Interface mutations in an antibody Fv designed against a bacterial NTF2 family protein

The target is a bacterial protein of the nuclear transport factor 2 (NTF2) family, possibly a single domain of it. Its sequence is: MHGKEAVRALMAKEYVQPPTFTMRELVAEGDYVVALGDIESRDDAGKPVRNAYSDVWRLRDGKLAELRAFVIPVGAAS

The site spans a helix, neighboring strands and nearby loops. The binder is an antibody Fv whose starting sequences are: VH: QVQLKESGPGLVAPSQSLSITCTVSGFSLTSYYVHWVRQPPGKGLEWLGVIYPQGPAFYNSALMSRVSISKDNSKSQVFLKMKSLQTDDTAMYYCARDLDPYNILPNAMAYWGQGTSVTVSS VL: QAVVTQESALTTSPGETVTLTCRSSTGIDRDLDFVNWVQEKPDHLFTGLIGGTSNRAPGVPARFSGSLIGDKAALTITGAQTEDEAIYFCALRLYRSSVFGGGTKLTVL

Predicted structure:
């Protein structure tokens, strides 16, 4: 099974409500799949917040086995 | 040794805000995911949210308009804030650390604090 | 949003094998979903038992095992002990969130 397909399926399953995830790139090599994109949300005061994410997925035996999620602030959405 | 300890106000009036501090020891907040969970009297657990090692937090969608989680890595403290409290927010409040610093999935909420009781009453 | 359902109560005896189940209203996908198990003992003593559906946390006795059975997650206690009398919660661990079940009170008589 292709790892990119599994990652898309999992992320689509979760992302039906805020915060909003946008996938920019999906890169695969060997047992790794990396999803890159943006997360748009709001803080306590309702001010827009934007983060960049890098999700490093690892597959084992054709299954998603690990996720290291790196999420970094990039500034408020205007 | 891994320890988490919650400290909160005990009693809060309706419509007011709640602040609870989770003080941790035996690990760095820059390496581990920390969750907040509550248990109303005689009821099950409700997950409130998680703060990532990098700082961003994610919340229970039913509560996200009222819940904020933040931390101070240098003080080894994680903060839960909730606004607009009502009597049904009465609960034990816990912080819990995930087991593995690398894998948000799969992972386990292995280590829990003792909890702090919050009563919302006029 | 997913609703996670567990048996409200189960009774077993010392030495018996008992299986607690955890069902999601959206189904549990063996490839995309992860399930945690947490034990609550008296005076609000919470301990994580199982993460990633089947992985025991350090120090958890080998009699506890986690698995998927059909569309459910299961916690099996092989050779139950009197000290295993507790409330057991499962949590469906999603990408950035978790949903707890209502908990199963296990009585060991």
């Amino acid at each position: 099974m292709h790892g990119k397909e599994a990652v898309r399926a999992l992320m689509a399953k979760e992302y039906v409500q805020p915060p909003t995830f946008t996938m920019r790139e999906l890169v695969a090599e060997g047992d790794y799949v990396v999803a890159l994109g943006d997360i748009e949300s709001r803080d306590d005061a309702g001010k827009p917040v934007r983060n960049a994410y890098s999700d490093v997925w690892r597959l084992r035996d054709g299954k998603l086995a690990e996720l290291r999620a790196f999420v970094i602030p990039v500034g408020a959405a205007s | 040794q891994v320890q988490l300890k919650e400290s909160g106000p005990g009693l809060v009036a309706p419509s007011q805000s709640l602040s609870i501090t989770c003080t941790v020891s035996g690990f760095s907040l820059t390496s581990y995911y920390v969750h907040w969970v509550r248990q109303p009297p005689g009821k099950g657990l409700e997950w409130l949210g998680v703060i990532y090692p990098q700082g961003p937090a994610f919340y229970n969608s039913a509560l996200m308009s009222r819940v904020s989680i933040s931390k101070d890595n240098s003080k080894s403290q994680v903060f839960l804030k909730m606004k607009s409290l009502q009597t049904d927010d009465t609960a034990m409040y816990y912080c819990a650390r995930d087991l593995d610093p690398y894998n948000i999935l799969p992972n386990a909420m292995a280590y829990w604090g003792q909890g702090t009781s919050v009563t919302v009453s006029s | 949003q997913a609703v996670v359902t567990q048996e409200s109560a189960l009774t077993t005896s010392p030495g018996e094998t008992v299986t607690l189940t955890c069902r999601s209203s959206t189904g549990i996908d063996r490839d995309l979903d992860f399930v945690n198990w947490v034990q609550e003992k008296p005076d609000h003593l919470f301990t994580g038992l199982i993460g990633g559906t089947s992985n025991r946390a350090p120090g958890v006795p080998a009699r506890f095992s986690g698995s998927l059975i059909g569309d459910k997650a299961a916690l099996t206690i092989t050779g139950a002990q009197t000290e295993d009398e507790a409330i057991y919660f499962c949590a469906l661990r999603l990408y950035r969130s978790s949903v707890f079940g209502g908990g199963t009170k296990l009585t060991v008589l």

Binder residues are marked HC (heavy chain) or LC (light chain), unmarked residues belong to the target, and numbering runs sequentially along each chain. All structures and binding effects below are model predictions, not experimental findings.

Initially, HC CDR-H3 runs along the target strand bearing E66, L67 and R68, and HC CDR-H2 covers A69 and V71. The LC loops face the helix around K13 and E14 and reach W57. Each trial mutates the current lead, at first the starting design.

The binder bearing HC P106W, in CDR-H3, is predicted to perform like the current lead. Proline only grazes A65 and E66, and tryptophan merely brushes A65, so the added bulk finds little use. Neighboring HC L105 gains contact with E66 but loses its backbone hydrogen bond to L67. The mutation is not kept.

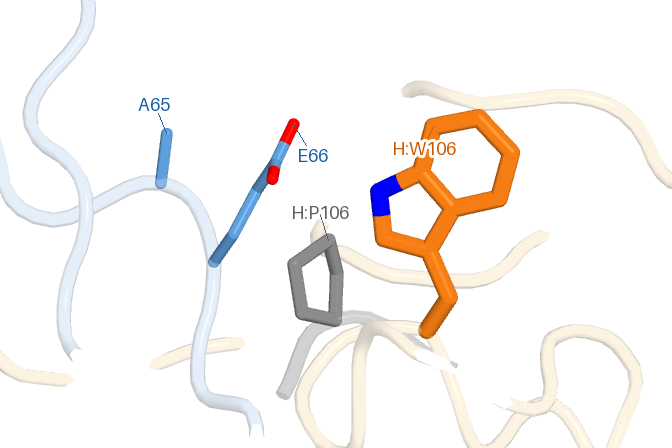
HC P106W near target A65 and E66, with the old side chain in gray, the new one in orange and target residues in blue. Here and below, any dashes link polar atoms that lie close in one sampled model; a bond that most other predictions lack is treated as absent in the text.

According to the prediction, the CDR-H2 variant HC Y52I binds worse than the current lead. Tyrosine lies against both A69 and V71, whereas isoleucine reaches only V71. New contacts elsewhere do not compensate, which suggests that the broad ring suits this patch of small hydrophobic side chains. Tyrosine stays.

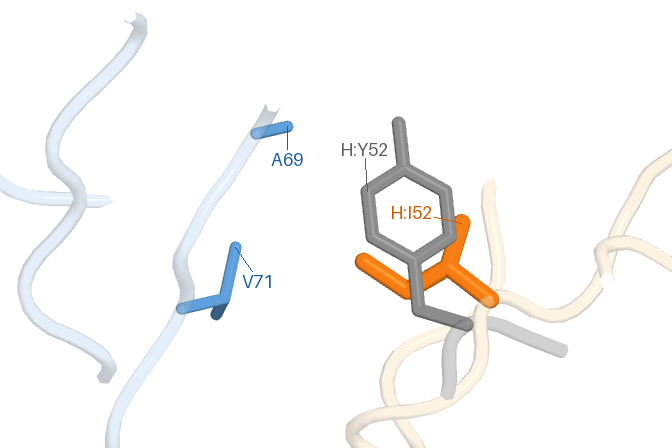
HC Y52I with target A69 and V71.

The next change pairs HC Y102P with HC I104V, and the modelled hold on the target is looser. HC Y102 had rested against R68, and HC I104 had met L67 through both packing and a backbone hydrogen bond. Neither replacement keeps a stable contact. Proline may distort the loop, but the two effects cannot be separated here, and both mutations are dropped.

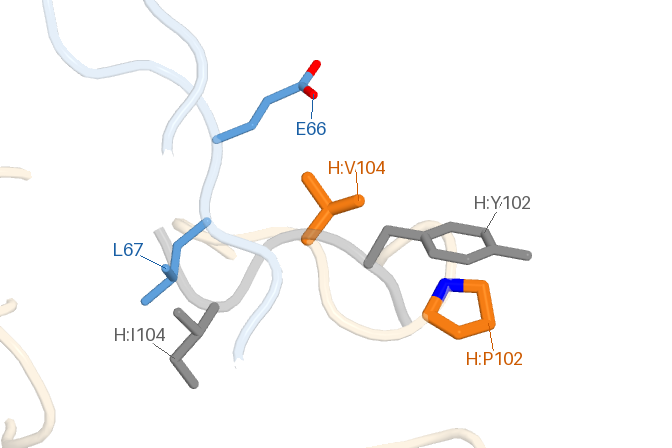
HC Y102P and HC I104V near target E66 and L67, with the old binder laid onto the new pose.

HC L105F is likely neutral for binding relative to the current lead. Leucine contacts W57 and L67 and forms a backbone hydrogen bond with the latter, while phenylalanine retains only the packing against L67. These losses do not explain the unchanged outcome. The lead remains as it was.

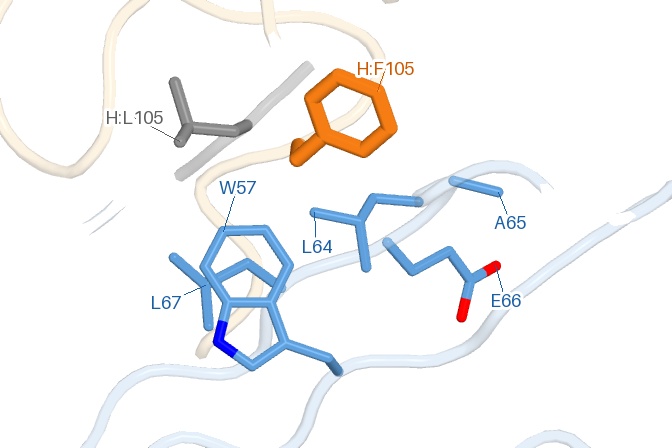
HC L105F with target W57, L64, A65, E66 and L67.

HC F58Y and LC D29N are made together, and the predicted outcome is a decline. In CDR-H2, HC F58 sits on the nonpolar P19, I39 and V71; tyrosine keeps P19 but trades the other two for F21. In CDR-L1, the neutral asparagine gives up the aspartate's faint contact with K13. Either mutation could be responsible, and neither is retained.

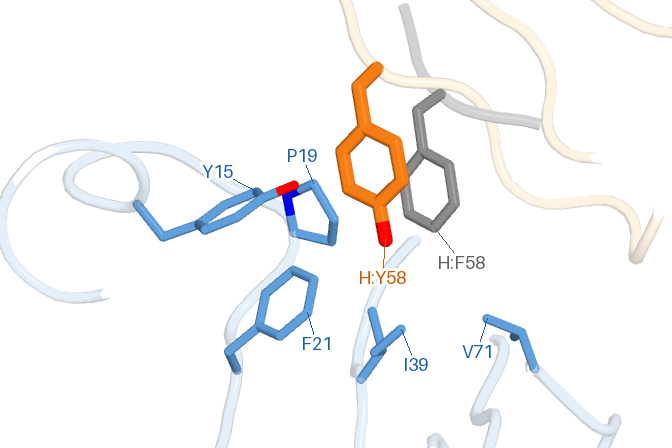
HC F58Y with target Y15, P19, F21, I39 and V71.

The binder bearing LC D31W, in CDR-L1, underperforms the current lead in the model. Aspartate lies against K63, and tryptophan extends the contact to M1 and G62, while the backbone bond from HC L105 to L67 disappears. The wider footprint may not repay the loss of a negative charge beside a lysine. Aspartate stays.

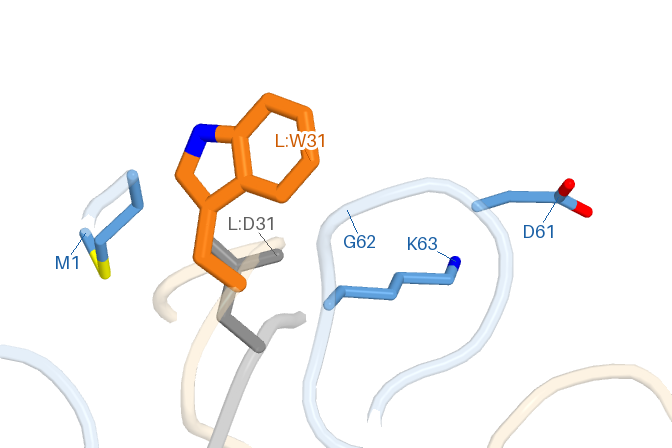
LC D31W with target M1, D61, G62 and K63.

The LC Y95F variant is predicted to bind less well than the current lead. This CDR-L3 tyrosine nestles among L10, E14, F21, D55, W57 and L67 and hydrogen-bonds to D55. Phenylalanine picks up Y15 but loses L10, F21 and D55, and the HC L105 backbone bond also goes. The hydroxyl probably both satisfies D55 and seats the ring, and tyrosine is kept.

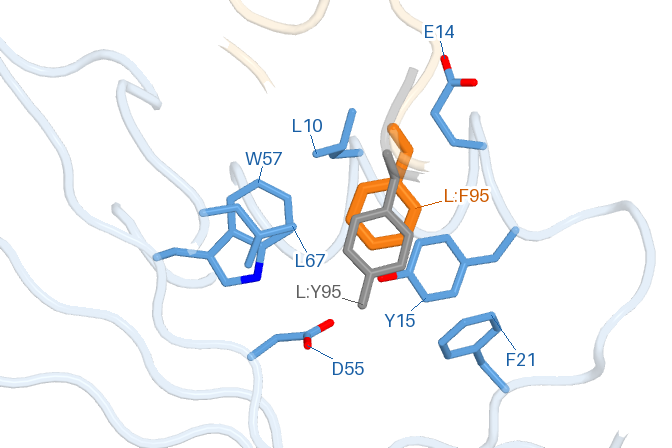
LC Y95F with target L10, E14, Y15, F21, D55, W57 and L67.

With HC Y102L, the computed hold on the target is neither tighter nor looser. Leucine takes over the contact with R68, suggesting that this contact needs no aromatic ring. The HC L105 backbone bond is again lost without evident cost. The mutation is not adopted.

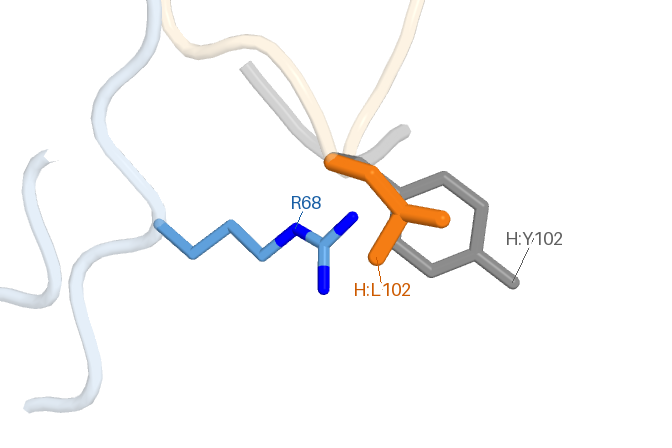
HC Y102L with target R68.

HC N103L is likely beneficial for binding relative to the current lead. In CDR-H3, asparagine touches E66 alone, whereas leucine lies against both E66 and R68. Although these residues have charged tips, their stems are hydrocarbon, and leucine plausibly covers them better than a polar amide does. This variant becomes the current lead.

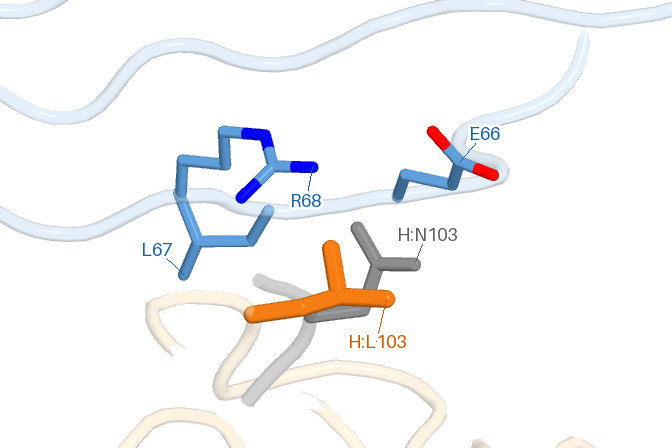
HC N103L with target E66, L67 and R68.

HC Y102F and HC L105I are then introduced together, and the predicted outcome is an improvement. In the lead, HC Y102 now only skims the stretch from L67 to F70, whereas phenylalanine settles against the aromatic F70. Isoleucine preserves the leucine's contacts with W57 and L67, including the backbone bond. HC Q54 also gains contact with F70 and I72 and a hydrogen bond to the V71 backbone. The new packing around F70 may explain the gain, though neither mutation is isolated. Both are carried forward.

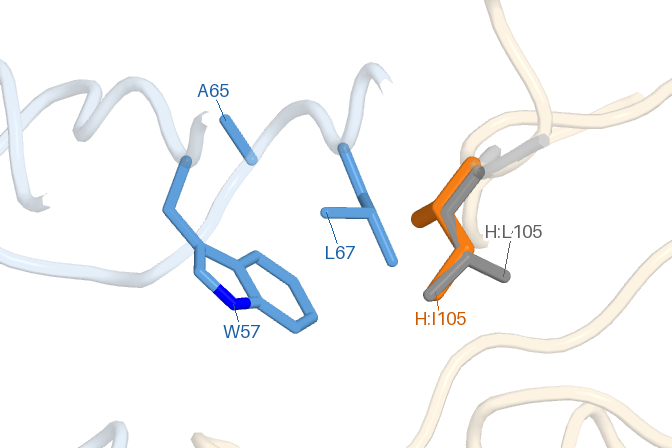
HC L105I with target W57, A65 and L67.

The binder bearing HC I104V alone is predicted to underperform the current lead. Valine keeps the packing and backbone bond with L67, but HC Y52 loses A69, and HC Q54 loses F70 and its bond to V71. Isoleucine's extra carbon may thus help hold CDR-H2 in position. Isoleucine stays.

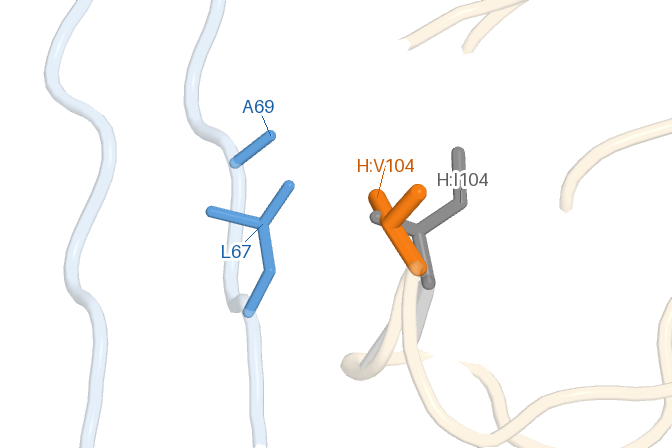
HC I104V with target L67 and A69.

According to the prediction, the CDR-L1 variant LC D33V binds worse than the current lead. Aspartate forms a salt bridge with K13 on the helix, while valine makes no lasting contact. LC L32 also leaves A6, and HC Q54 loses its bond to V71. The charge pair appears to help anchor the binder, and the mutation is discarded.

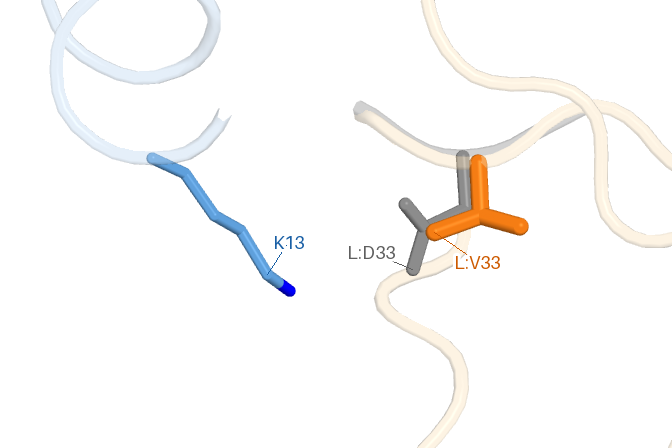
LC D33V with target K13.

The next change combines HC Q54E and HC P106E, and the modelled hold is far looser. HC Q54 had contacted F70, V71 and I72 and bonded to the V71 backbone, but glutamate makes only glancing contact. HC E106 reaches A65 and forms a salt bridge with R60, yet sits close to the like-charged E66, which proline had rested against. The HC I105 backbone bond and a salt bridge from LC D31 to K63 are also lost. A charge on a nonpolar patch and repulsion from E66 may both contribute. Neither mutation is kept.

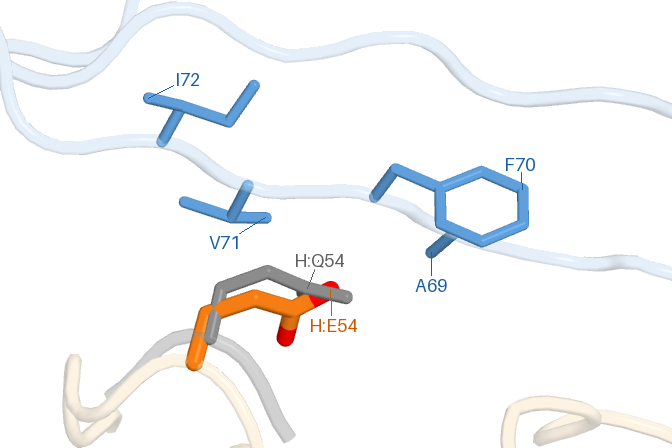
HC Q54E with target A69, F70, V71 and I72.

The reversion HC I105L together with LC L94Q, in CDR-L3, is likely detrimental to binding. Leucine reproduces the isoleucine's contacts with W57 and L67, and position LC 94 remains marginal, grazing E14 before and both K13 and E14 after. HC S61 loses a hydrogen bond to Q17, and LC F34 shifts from L64 to A65. The contacts offer no clear cause, and the lead is unchanged.

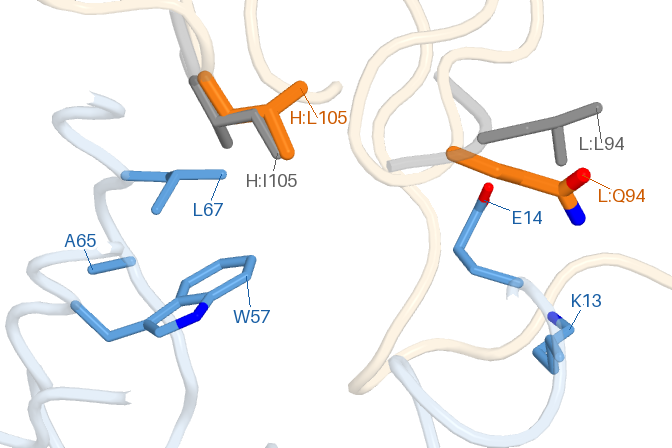
HC I105L and LC L94Q with target K13, E14, W57, A65 and L67.

HC P56S and HC F58Y are made together in CDR-H2, and predicted binding declines. Proline sits against N51, V71 and P73, whereas serine hardly reaches N51 and V71. HC Y58 keeps P19 and I39 but, as before, loses V71, and HC Q54 loses its bond to that residue. Making the loop more polar probably weakens its cover of this hydrophobic patch. The pair is dropped.

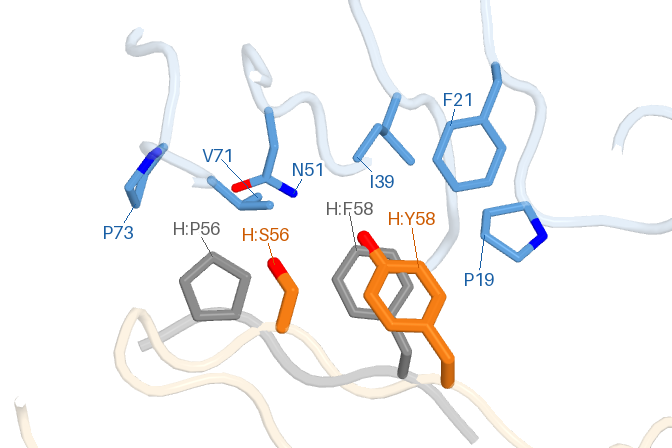
HC P56S and HC F58Y with target P19, F21, I39, N51, V71 and P73.

The binder bearing HC P56Y and HC I105L is computed to perform like the current lead. Tyrosine keeps N51 and V71 and exchanges P73 for I39, while HC F58 loses I39 and V71, so the new ring seems to take over existing contacts. Leucine again matches isoleucine at W57 and L67. Neither mutation is adopted.

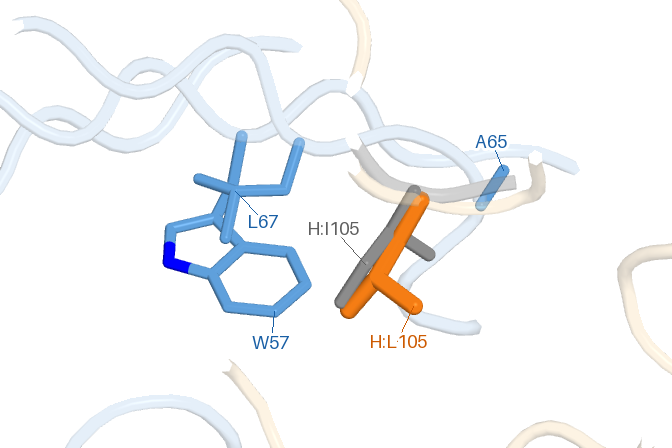
HC I105L with target W57, A65 and L67.

The best design overall carries HC Y102F, HC N103L and HC L105I. It is predicted to bind far better than the starting design, with moderate confidence in the modelled interface. Its sequences are: VH: QVQLKESGPGLVAPSQSLSITCTVSGFSLTSYYVHWVRQPPGKGLEWLGVIYPQGPAFYNSALMSRVSISKDNSKSQVFLKMKSLQTDDTAMYYCARDLDPFLIIPNAMAYWGQGTSVTVSS VL: QAVVTQESALTTSPGETVTLTCRSSTGIDRDLDFVNWVQEKPDHLFTGLIGGTSNRAPGVPARFSGSLIGDKAALTITGAQTEDEAIYFCALRLYRSSVFGGGTKLTVL

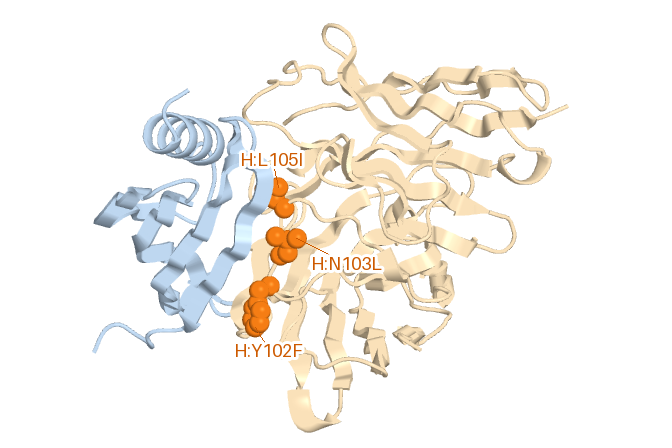
The final complex, with the target in pale blue, the binder in pale orange and side chains that differ from the start as orange spheres.

For this target, the predictions favor a hydrophobic CDR-H3 laid along the strand from E66 to F70. Leucine at HC 103 covers E66 and R68, isoleucine suits HC 104 better than valine, and phenylalanine at HC 102 meets F70. Isoleucine or leucine at HC 105 contacts W57 and L67. Around V71, they favor tyrosine at HC 52 and, less certainly because these were changed only in pairs, glutamine at HC 54, a ring at HC 56 and phenylalanine at HC 58. The light chain is best served by tyrosine at LC 95, with its hydroxyl toward D55, and by aspartates at LC 31 and LC 33, facing K63 and K13. The predictions argue against removing these polar partners, trimming the hydrophobic side chains, or placing glutamates at HC 54 and HC 106 together, and extra bulk at HC 105 or HC 106 brings no expected gain.